User: The target is the transposon-transfer assisting protein from Christensenella: MEYFTVEETNIICIYDIRTRAGLLRDLRAAIMDVYDPELKEIFRTAIRKLEHLTDSEYLELAPGLVPADDLEVEA

The starting nanobody, numbered sequentially along its chain, is: DVQLVESGGGLVNPGGSLRLSCAASGRTISNADVGWFRQAPGKEREFVVAIILGRITRDAVSLEGRFTISRDNAKNTVYLQINSLRPEDTAVYYCASGERHSLLGFRRASGYDYWGQGTLVTVSS

The predicted pose of the binder on its target:
Amino acid sequence: MEYFTVEETNIICIYDIRTRAGLLRDLRAAIMDVYDPELKEIFRTAIRKLEHLTDSEYLELAPGLVPADDLEVEA
Amino acid sequence: DVQLVESGGGLVNPGGSLRLSCAASGRTISNADVGWFRQAPGKEREFVVAIILGRITRDAVSLEGRFTISRDNAKNTVYLQINSLRPEDTAVYYCASGERHSLLGFRRASGYDYWGQGTLVTVSS
């Protein structure tokens, strides 16, 4: 079972996924420009899940973070 | 009516720098996703870098940090700073902006609704 959903992975993979801290910084800034409530909840949940990981745990998950090429998400 | 106009292209020596501009009219780009693409002779149009939901993307084409996107909301203009220019950076550079955000499609030309006519960057060999 994947830790992130497909929708969460897609928003994560917009940005630099090399470090947990850098990704959190980008997502925390990006969510401020999200006005659609369903999309905002996806961002909020991804941020919360990243906050609950250690940097080590994140680095073990990061190689599996690939975007779903056949999905489009509208904001 | 939306228009995007790129400028700042030209002939440069290897190792040099250029700043490209993308001036927008007919819409405010401060609340829009904006991307830079390039097309070298004989190649497909290639994604360079974008601002998506106000944050800069990073991917393999953004290439060792040589390409930096920024914007000036007061001038309704987006910039592409290109450093450490190499002959393989020779291409027509395009800016693009979308009415809708496709968070999966921002790396594809089809993810953008408005395009400039492009500005040519030539890096001498």
């Amino acid at each position: 079972m994947e830790y992130f959903t497909v929708e969460e992975t897609n928003i994560i993979c917009i940005y630099d996924i090399r470090t947990r801290a850098g990704l959190l910084r980008d997502l925390r800034a990006a969510i401020m420009d999200v006005y659609d409530p369903e999309l905002k909840e996806i961002f909020r949940t991804a941020i919360r899940k990243l906050e609950h990981l250690t940097d080590s745990e994140y680095l073990e998950l990061a190689p599996g973070l690939v975007p779903a090429d056949d999905l489009e998400v509208e904001a | 009516d939306v228009q995007l106009v790129e400028s700042g292209g030209g002939l440069v020596n290897p190792g040099g720098s250029l700043r490209l501009s993308c001036a927008a009219s007919g819409r405010t780009i401060s609340n829009a996703d904006v991307g830079w693409f390039r097309q070298a002779p004989g190649k497909e149009r290639e994604f360079v870098v974008a601002i998506i939901l106000g944050r800069i993307t990073r991917d393999a084409v953004s290439l060792e940090g040589r390409f930096t996107i920024s914007r000036d909301n007061a001038k309704n203009t987006v910039y592409l700073q290109i450093n450490s220019l190499r002959p393989e950076d020779t291409a027509v550079y395009y800016c693009a902006s979308g009415e809708r955000h496709s968070l999966l499609g921002f790396r594809r030309a089809s993810g953008y609704d408005y395009w400039g006519q492009g500005t040519l960057v030539t890096v001498s060999s």

Reply: All structures and binding effects here are computed predictions, not measurements.

User: Binder R58 grazes target I14, Y15 and D16. Could you give me your verdict on R58V: a help, a hindrance, or neither?

Reply: A predicted hindrance, so the starting design remains the incumbent, the best so far. The variant has no reliable placement on the target. Valine may lack the reach and positive charge that suit target D16.

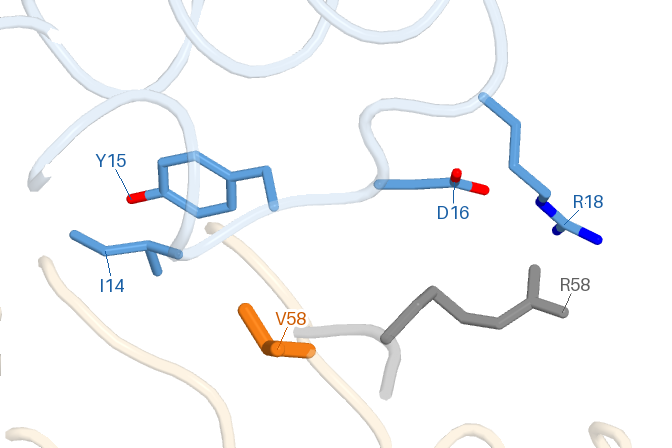
R58V is overlaid on the incumbent's pose near target I14, Y15 and D16, with the old side chain gray, the new one orange and target residues blue. The close-ups each come from a single predicted structure, whose polar contacts are dashed; only those that persist from model to model count as bonds in the text.

User: Binder L53 rests against target A30, V34 and F43, and F106 against target I14. Binder R108 hydrogen-bonds to target D69's backbone, while S102 has no steady partner. Is binding worse or better with L53V+S102A+F106I+R108Y?

Reply: Worse, by prediction, with no clear binding mode. Shrinking two hydrophobic side chains may loosen the packing, but no single mutation can be blamed.

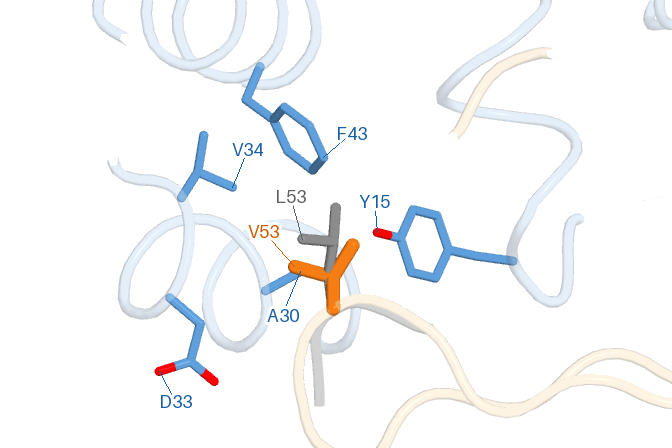
L53V is shown beside target A30, V34 and F43.

User: Binder L104 lies against target N10, L71 and E72. How does L104M look for binding?

Reply: Unremarkable, with predicted binding about the same, so the incumbent stays. M104 touches target N10, I14 and L71. One flexible hydrophobic residue seems to stand in for another, trading target E72 for I14.

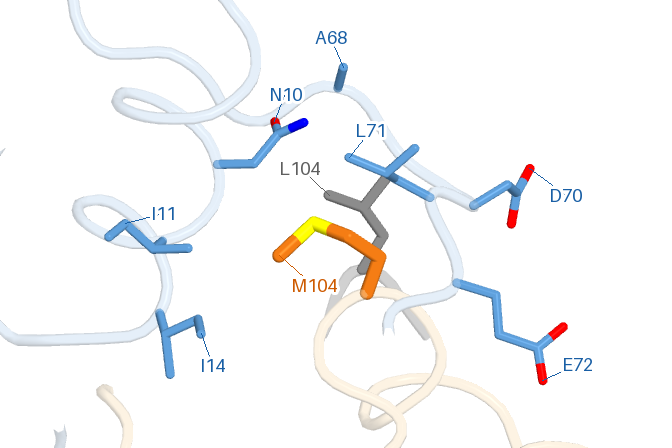
L104M is shown among target N10, I14, L71 and E72.

User: Binder T57 touches target I14, R100 forms a salt bridge with target E74, and L104 meets target N10, L71 and E72. What is your verdict on T57I+R100L+L104R?

Reply: A computed hindrance, and the new contacts are uncertain. Losing the salt bridge or putting a charge where leucine packed could each contribute.

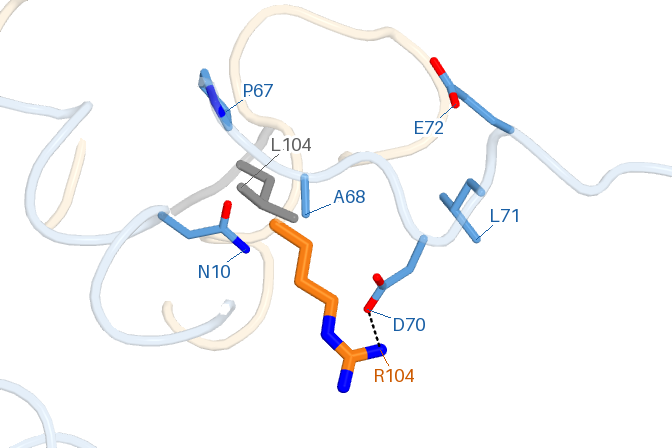
L104R is shown near target N10, L71 and E72.

User: Binder R107 hydrogen-bonds to the backbone of target C13. Is binding worse or better with R107W?

Reply: Worse, the predictions say, without a dependable pose. A bulky, rigid tryptophan probably cannot reach that backbone as slender arginine does.

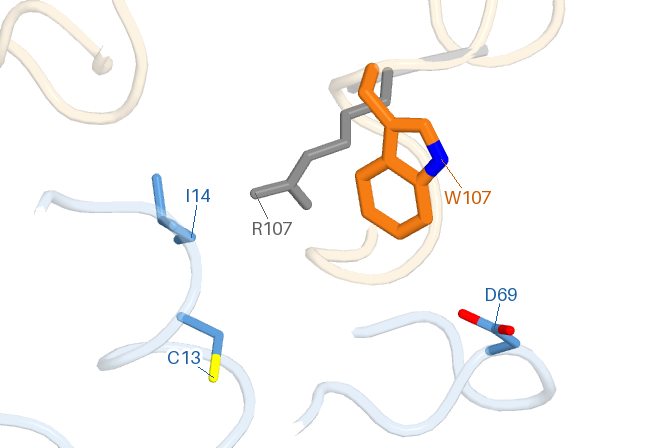
R107W is overlaid on the incumbent's pose beside target C13, I14 and D69.

User: Binder H101 makes no lasting contact with the target. How does H101L look?

Reply: Poor; modelled binding deteriorates and the placement becomes uncertain. The contacts do not explain this, though histidine might support the shape of the CDR3 loop.

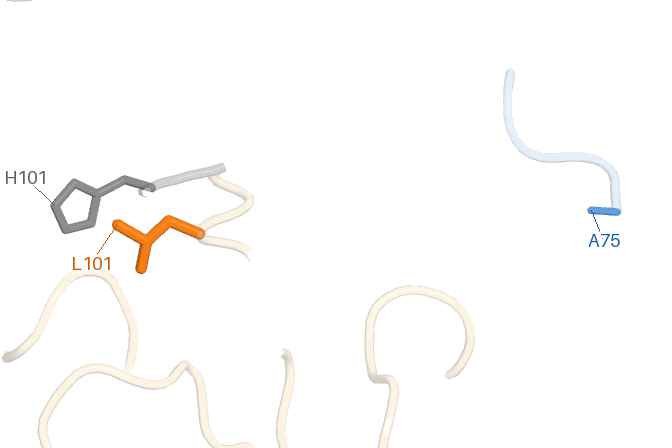
H101L is shown with target A75.

User: Binder L53 meets target A30, V34 and F43, and I56 brushes target Y15. Binder L103 touches target I14 and L39, and R107 bonds to target C13's backbone. Is L53G+I56E+L103M+R107F a help, a hindrance, or neither?

Reply: A hindrance in the predictions, with no trustworthy complex. Glycine removes a packing side chain and phenylalanine cannot supply arginine's hydrogen bond, either of which may matter.

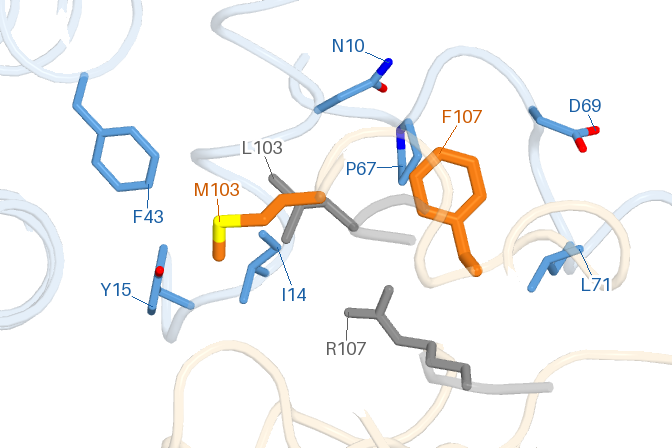
L103M+R107F is shown near target N10, I14 and D69.

User: Binder T57 sits against target I14. Is binding worse or better with T57S?

Reply: Better, as modelled, and this design becomes the incumbent. S57 only skims target I14 and Y15, but neighbouring binder R58 now hydrogen-bonds to the backbone of target C13, I14 and Y15. Removing threonine's methyl group may let this stretch of CDR2 settle closer.

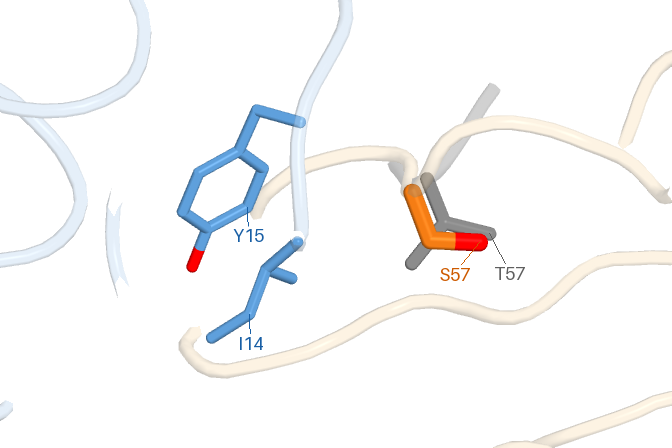
T57S is shown beside target I14 and Y15.

User: Alongside those S57 and R58 contacts, binder R107 now grazes target C13 and I14, and R108 forms a salt bridge with target D70. How does S57V+R58Y+R107H+R108T look?

Reply: Very poor; predicted binding deteriorates sharply, leaving no clear pose. Removing three arginines may be costly against an acidic target, and valine restores a branch at position 57.

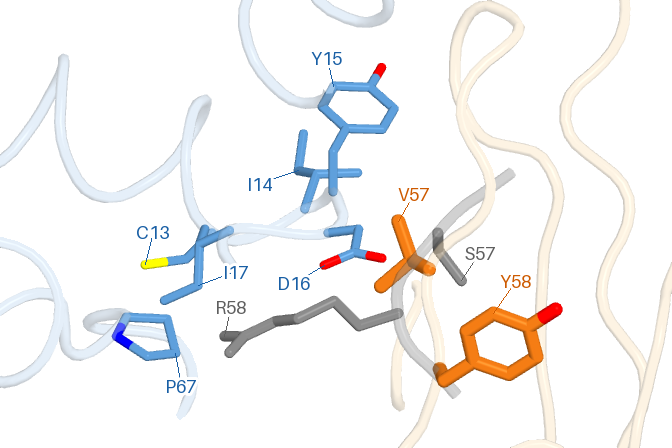
S57V+R58Y is overlaid on the incumbent's pose near target C13, I14, Y15 and D16.

User: Binder R58 follows the target backbone from C13 to Y15 and leans on target D16. Your verdict on R58T?

Reply: A large predicted hindrance, with the contacts unresolved. Like valine, threonine is short, branched and uncharged, so it probably cannot replace arginine's reach.

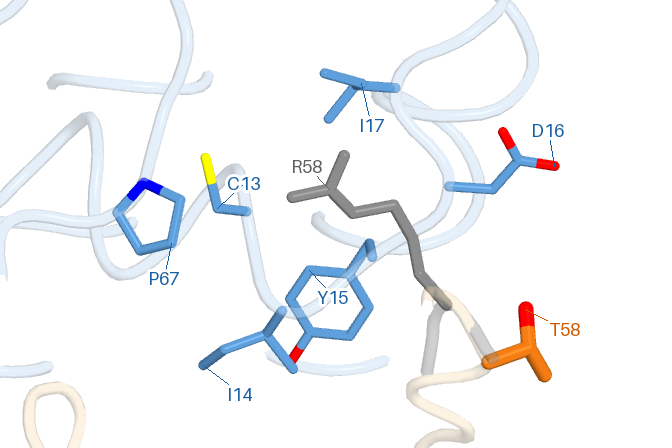
R58T is shown with target C13, I14, Y15 and D16.

User: Binder L53 covers target A30, D33, V34 and F43. Binder S57 skims target I14 and Y15, R100 brushes target D33, and H101 has no steady partner. Is binding worse or better with L53G+S57I+R100T+H101L?

Reply: Far worse, by computation, and no placement is convincing. H101L is already unfavourable alone, and stripping away the side chain at 53 plausibly adds to the damage.

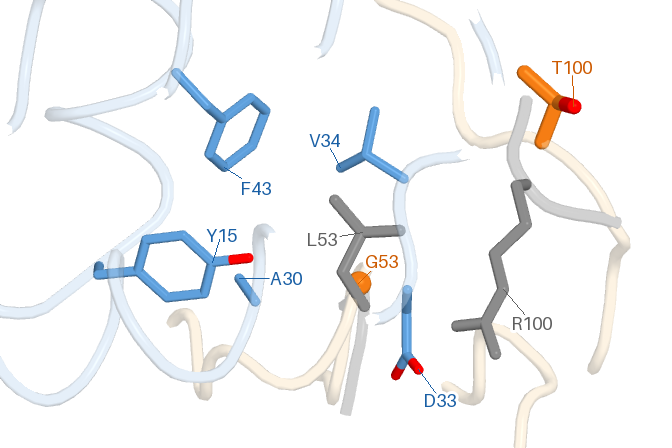
L53G+R100T is overlaid on the incumbent's pose near target A30, D33, V34 and F43.

User: Binder L53 covers that same patch, G54 and R100 lightly touch target D33, and L104 meets target N10. How does L53S+G54D+R100G+L104V look?

Reply: Very poor; expected binding falls steeply, with no settled pose. Serine may leave the hydrophobic patch uncovered, and aspartate may repel target D33, though their effects are not separated.

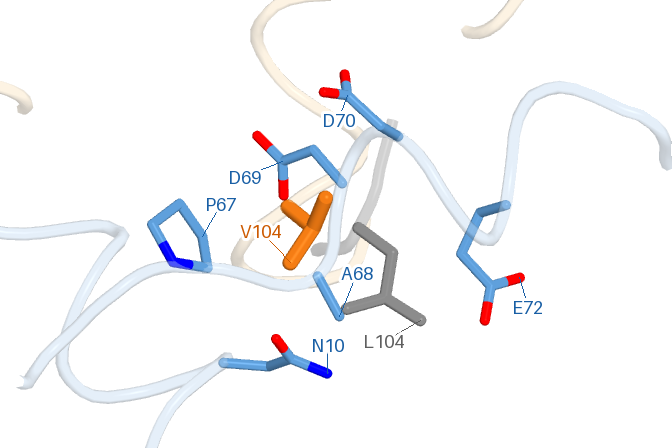
L104V is overlaid on the incumbent's pose near target N10, P67 and E72.

User: Binder R58 bonds to the target's C13 to Y15 backbone and contacts its D16. Is R58L a help, a hindrance, or neither?

Reply: A major hindrance, as predicted binding goes, and the pose is unreliable. With valine, threonine and leucine all losing, the position appears to need length, positive charge or both.

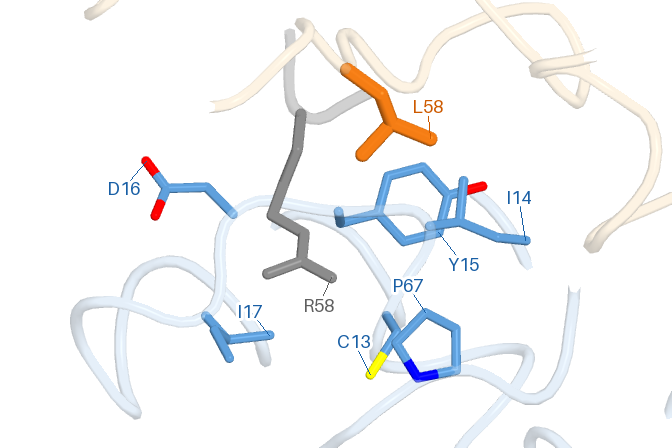
R58L is overlaid on the incumbent's pose beside target C13, I14, Y15 and D16.

User: Binder R55 lies across target Y15, D26, A29 and A30, forming a salt bridge with D26 but sitting near the like charge of target R25. Is binding worse or better with R55N?

Reply: Far worse in the model, with no credible docking. Short, neutral asparagine probably gives up the salt bridge and much of the packing, outweighing any relief from repulsion.

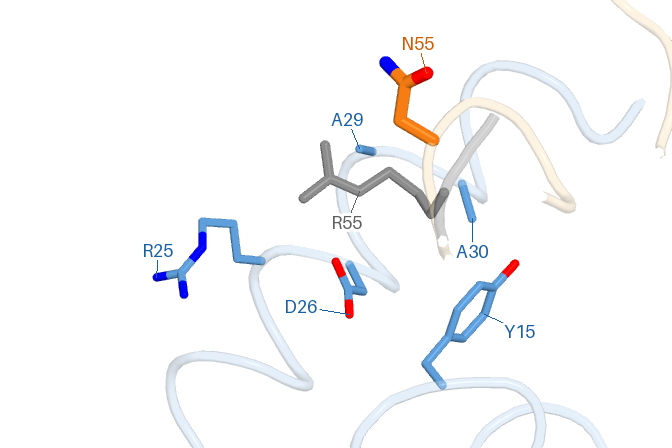
R55N is overlaid on the incumbent's pose near target Y15, R25 and D26.

User: Binder I52 presses on target I14, and its backbone hydrogen-bonds to target Y15. How does I52E look?

Reply: Very poor; computed binding deteriorates greatly, and new contacts cannot be assigned. Burying a carboxylate against hydrophobic target I14 is likely to be costly.

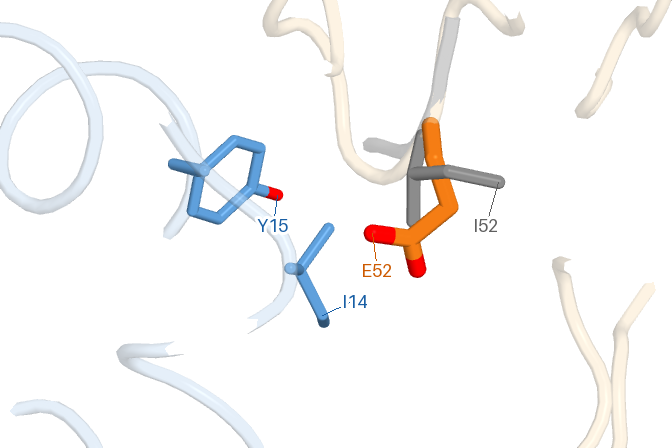
I52E is overlaid on the incumbent's pose beside target I14 and Y15.

User: The binder's A32 and D33, in CDR1, have no steady target contacts. Binder L103 touches target I14 and L39, and L104 touches target N10. Your verdict on A32Y+D33N+L103I+L104M?

Reply: A predicted help, so all four join T57S in the incumbent. I103 adds target F43, M104 adds target I11, and binder R100 now rests against target D33. Binder Y32 and N33 still lack steady partners. Better hydrophobic fit or one less negative charge could explain the gain, but neither is isolated, and L104M alone is about neutral in the starting design.

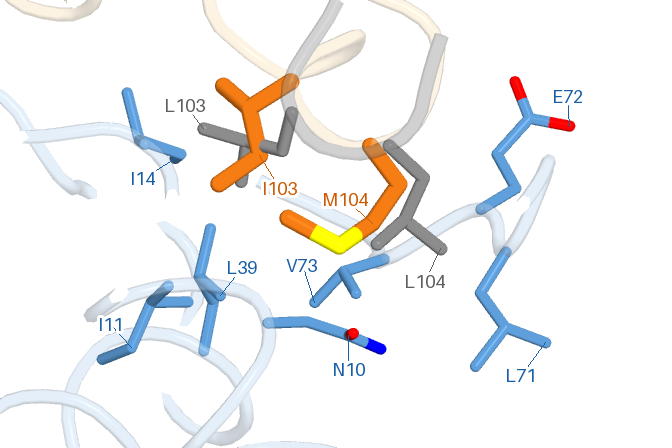
L103I+L104M is shown among target N10, I11, I14 and L39.

User: Binder L53 contacts target A30, V34 and F43. Binder R58 keeps its backbone bonds and touches target Y15 and D16, and R100 forms a salt bridge with target D33. Is binding worse or better with L53F+R58K+R100K?

Reply: Better, by prediction, and all three enter the incumbent. F53 keeps leucine's partners and adds target D33 and L39. K100 retains the salt bridge and meets target Y35, while K58 keeps only the backbone-to-backbone bond with target I14. Elsewhere, binder I103 gains target N10 and I11 but loses L39, and M104 loses target N10.

The aromatic ring may fill the hydrophobic patch more fully while both lysines preserve charge, though the credit belongs to the combination.

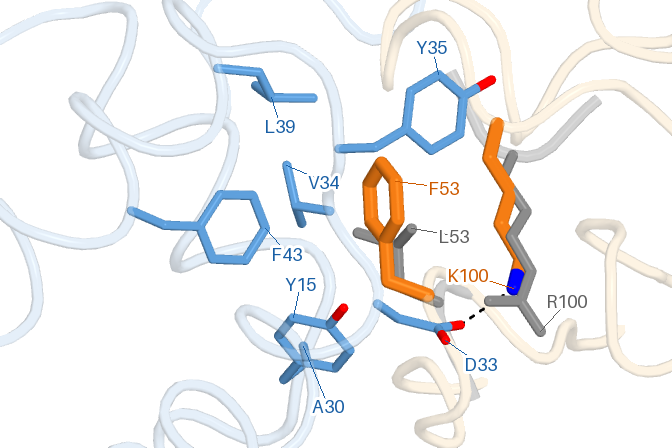
L53F+R100K is shown with target D33, V34, Y35, L39 and F43.

User: Binder F53 occupies that patch, F106 rests on target I14, and R108 bonds to target D70's backbone and touches target L71. How does F53L+F106P+R108Y look?

Reply: Very poor; modelled binding drops sharply, with no dependable arrangement. Two aromatic contacts are given up, and proline may distort CDR3, so this does not test the return to leucine by itself.

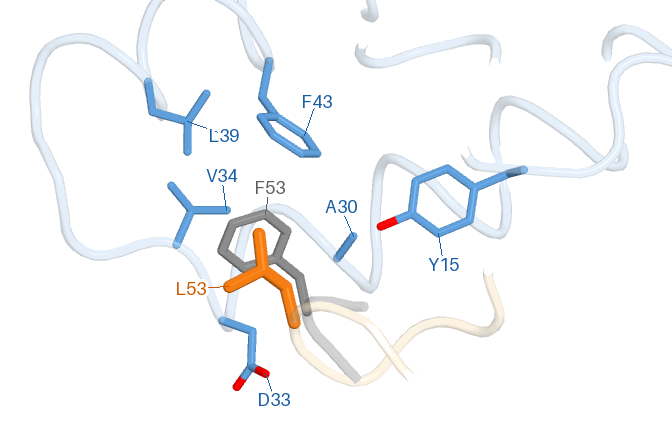
F53L is overlaid on the incumbent's pose near target A30, V34, L39 and F43.

User: Binder R55 spans target Y15, A29 and A30 and pairs with target D26. Binder R107 bonds to target C13's backbone and pairs with target D70, while G111 has no steady contact. Is R55K+R107S+G111N a help, a hindrance, or neither?

Reply: A large computed hindrance, with the pose unresolved, so the incumbent stands. Serine cannot form the salt bridge, and lysine may fit less well than arginine at 55, but the cause is not isolated.

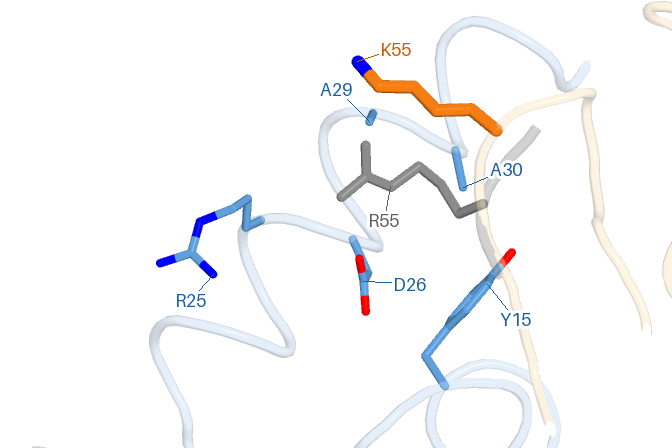
R55K is overlaid on the incumbent's pose beside target Y15, D26, A29 and A30.

User: Which design is best overall?

Reply: The one carrying A32Y+D33N+L53F+T57S+R58K+R100K+L103I+L104M. Its predicted binding is far better than the starting design's, with moderate confidence in the interface. Its sequence is: DVQLVESGGGLVNPGGSLRLSCAASGRTISNYNVGWFRQAPGKEREFVVAIIFGRISKDAVSLEGRFTISRDNAKNTVYLQINSLRPEDTAVYYCASGEKHSIMGFRRASGYDYWGQGTLVTVSS

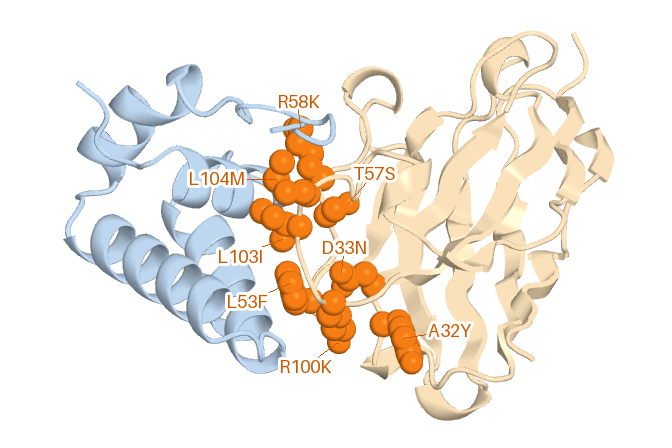
The whole complex is shown with the target pale blue, the binder pale orange and side chains that differ from the start as orange spheres.

User: What does this target want from a binder?

Reply: The predictions favour hydrophobic cover in two places. Binder I52, I103 and F106 gather around target I14, while binder F53 fills the patch formed by target A30, V34, L39 and F43. A small serine at binder position 57 seems to let CDR2 lie along the target backbone, and position 104 accepts leucine or methionine.

Around that core, they favour long, positive side chains: binder R55, K100 and R107 pair with target D26, D33 and D70 respectively. Binder R107 and R108 also bond to the target backbone, and position 58 suits arginine or, in the winning combination, lysine.

They disfavour a negative charge at binder position 52, shorter neutral residues at 55 or 58, tryptophan at 107, and leucine at 101, even though H101 makes no steady contact. Designs that shrink position 53 also consistently lose, although always alongside other mutations.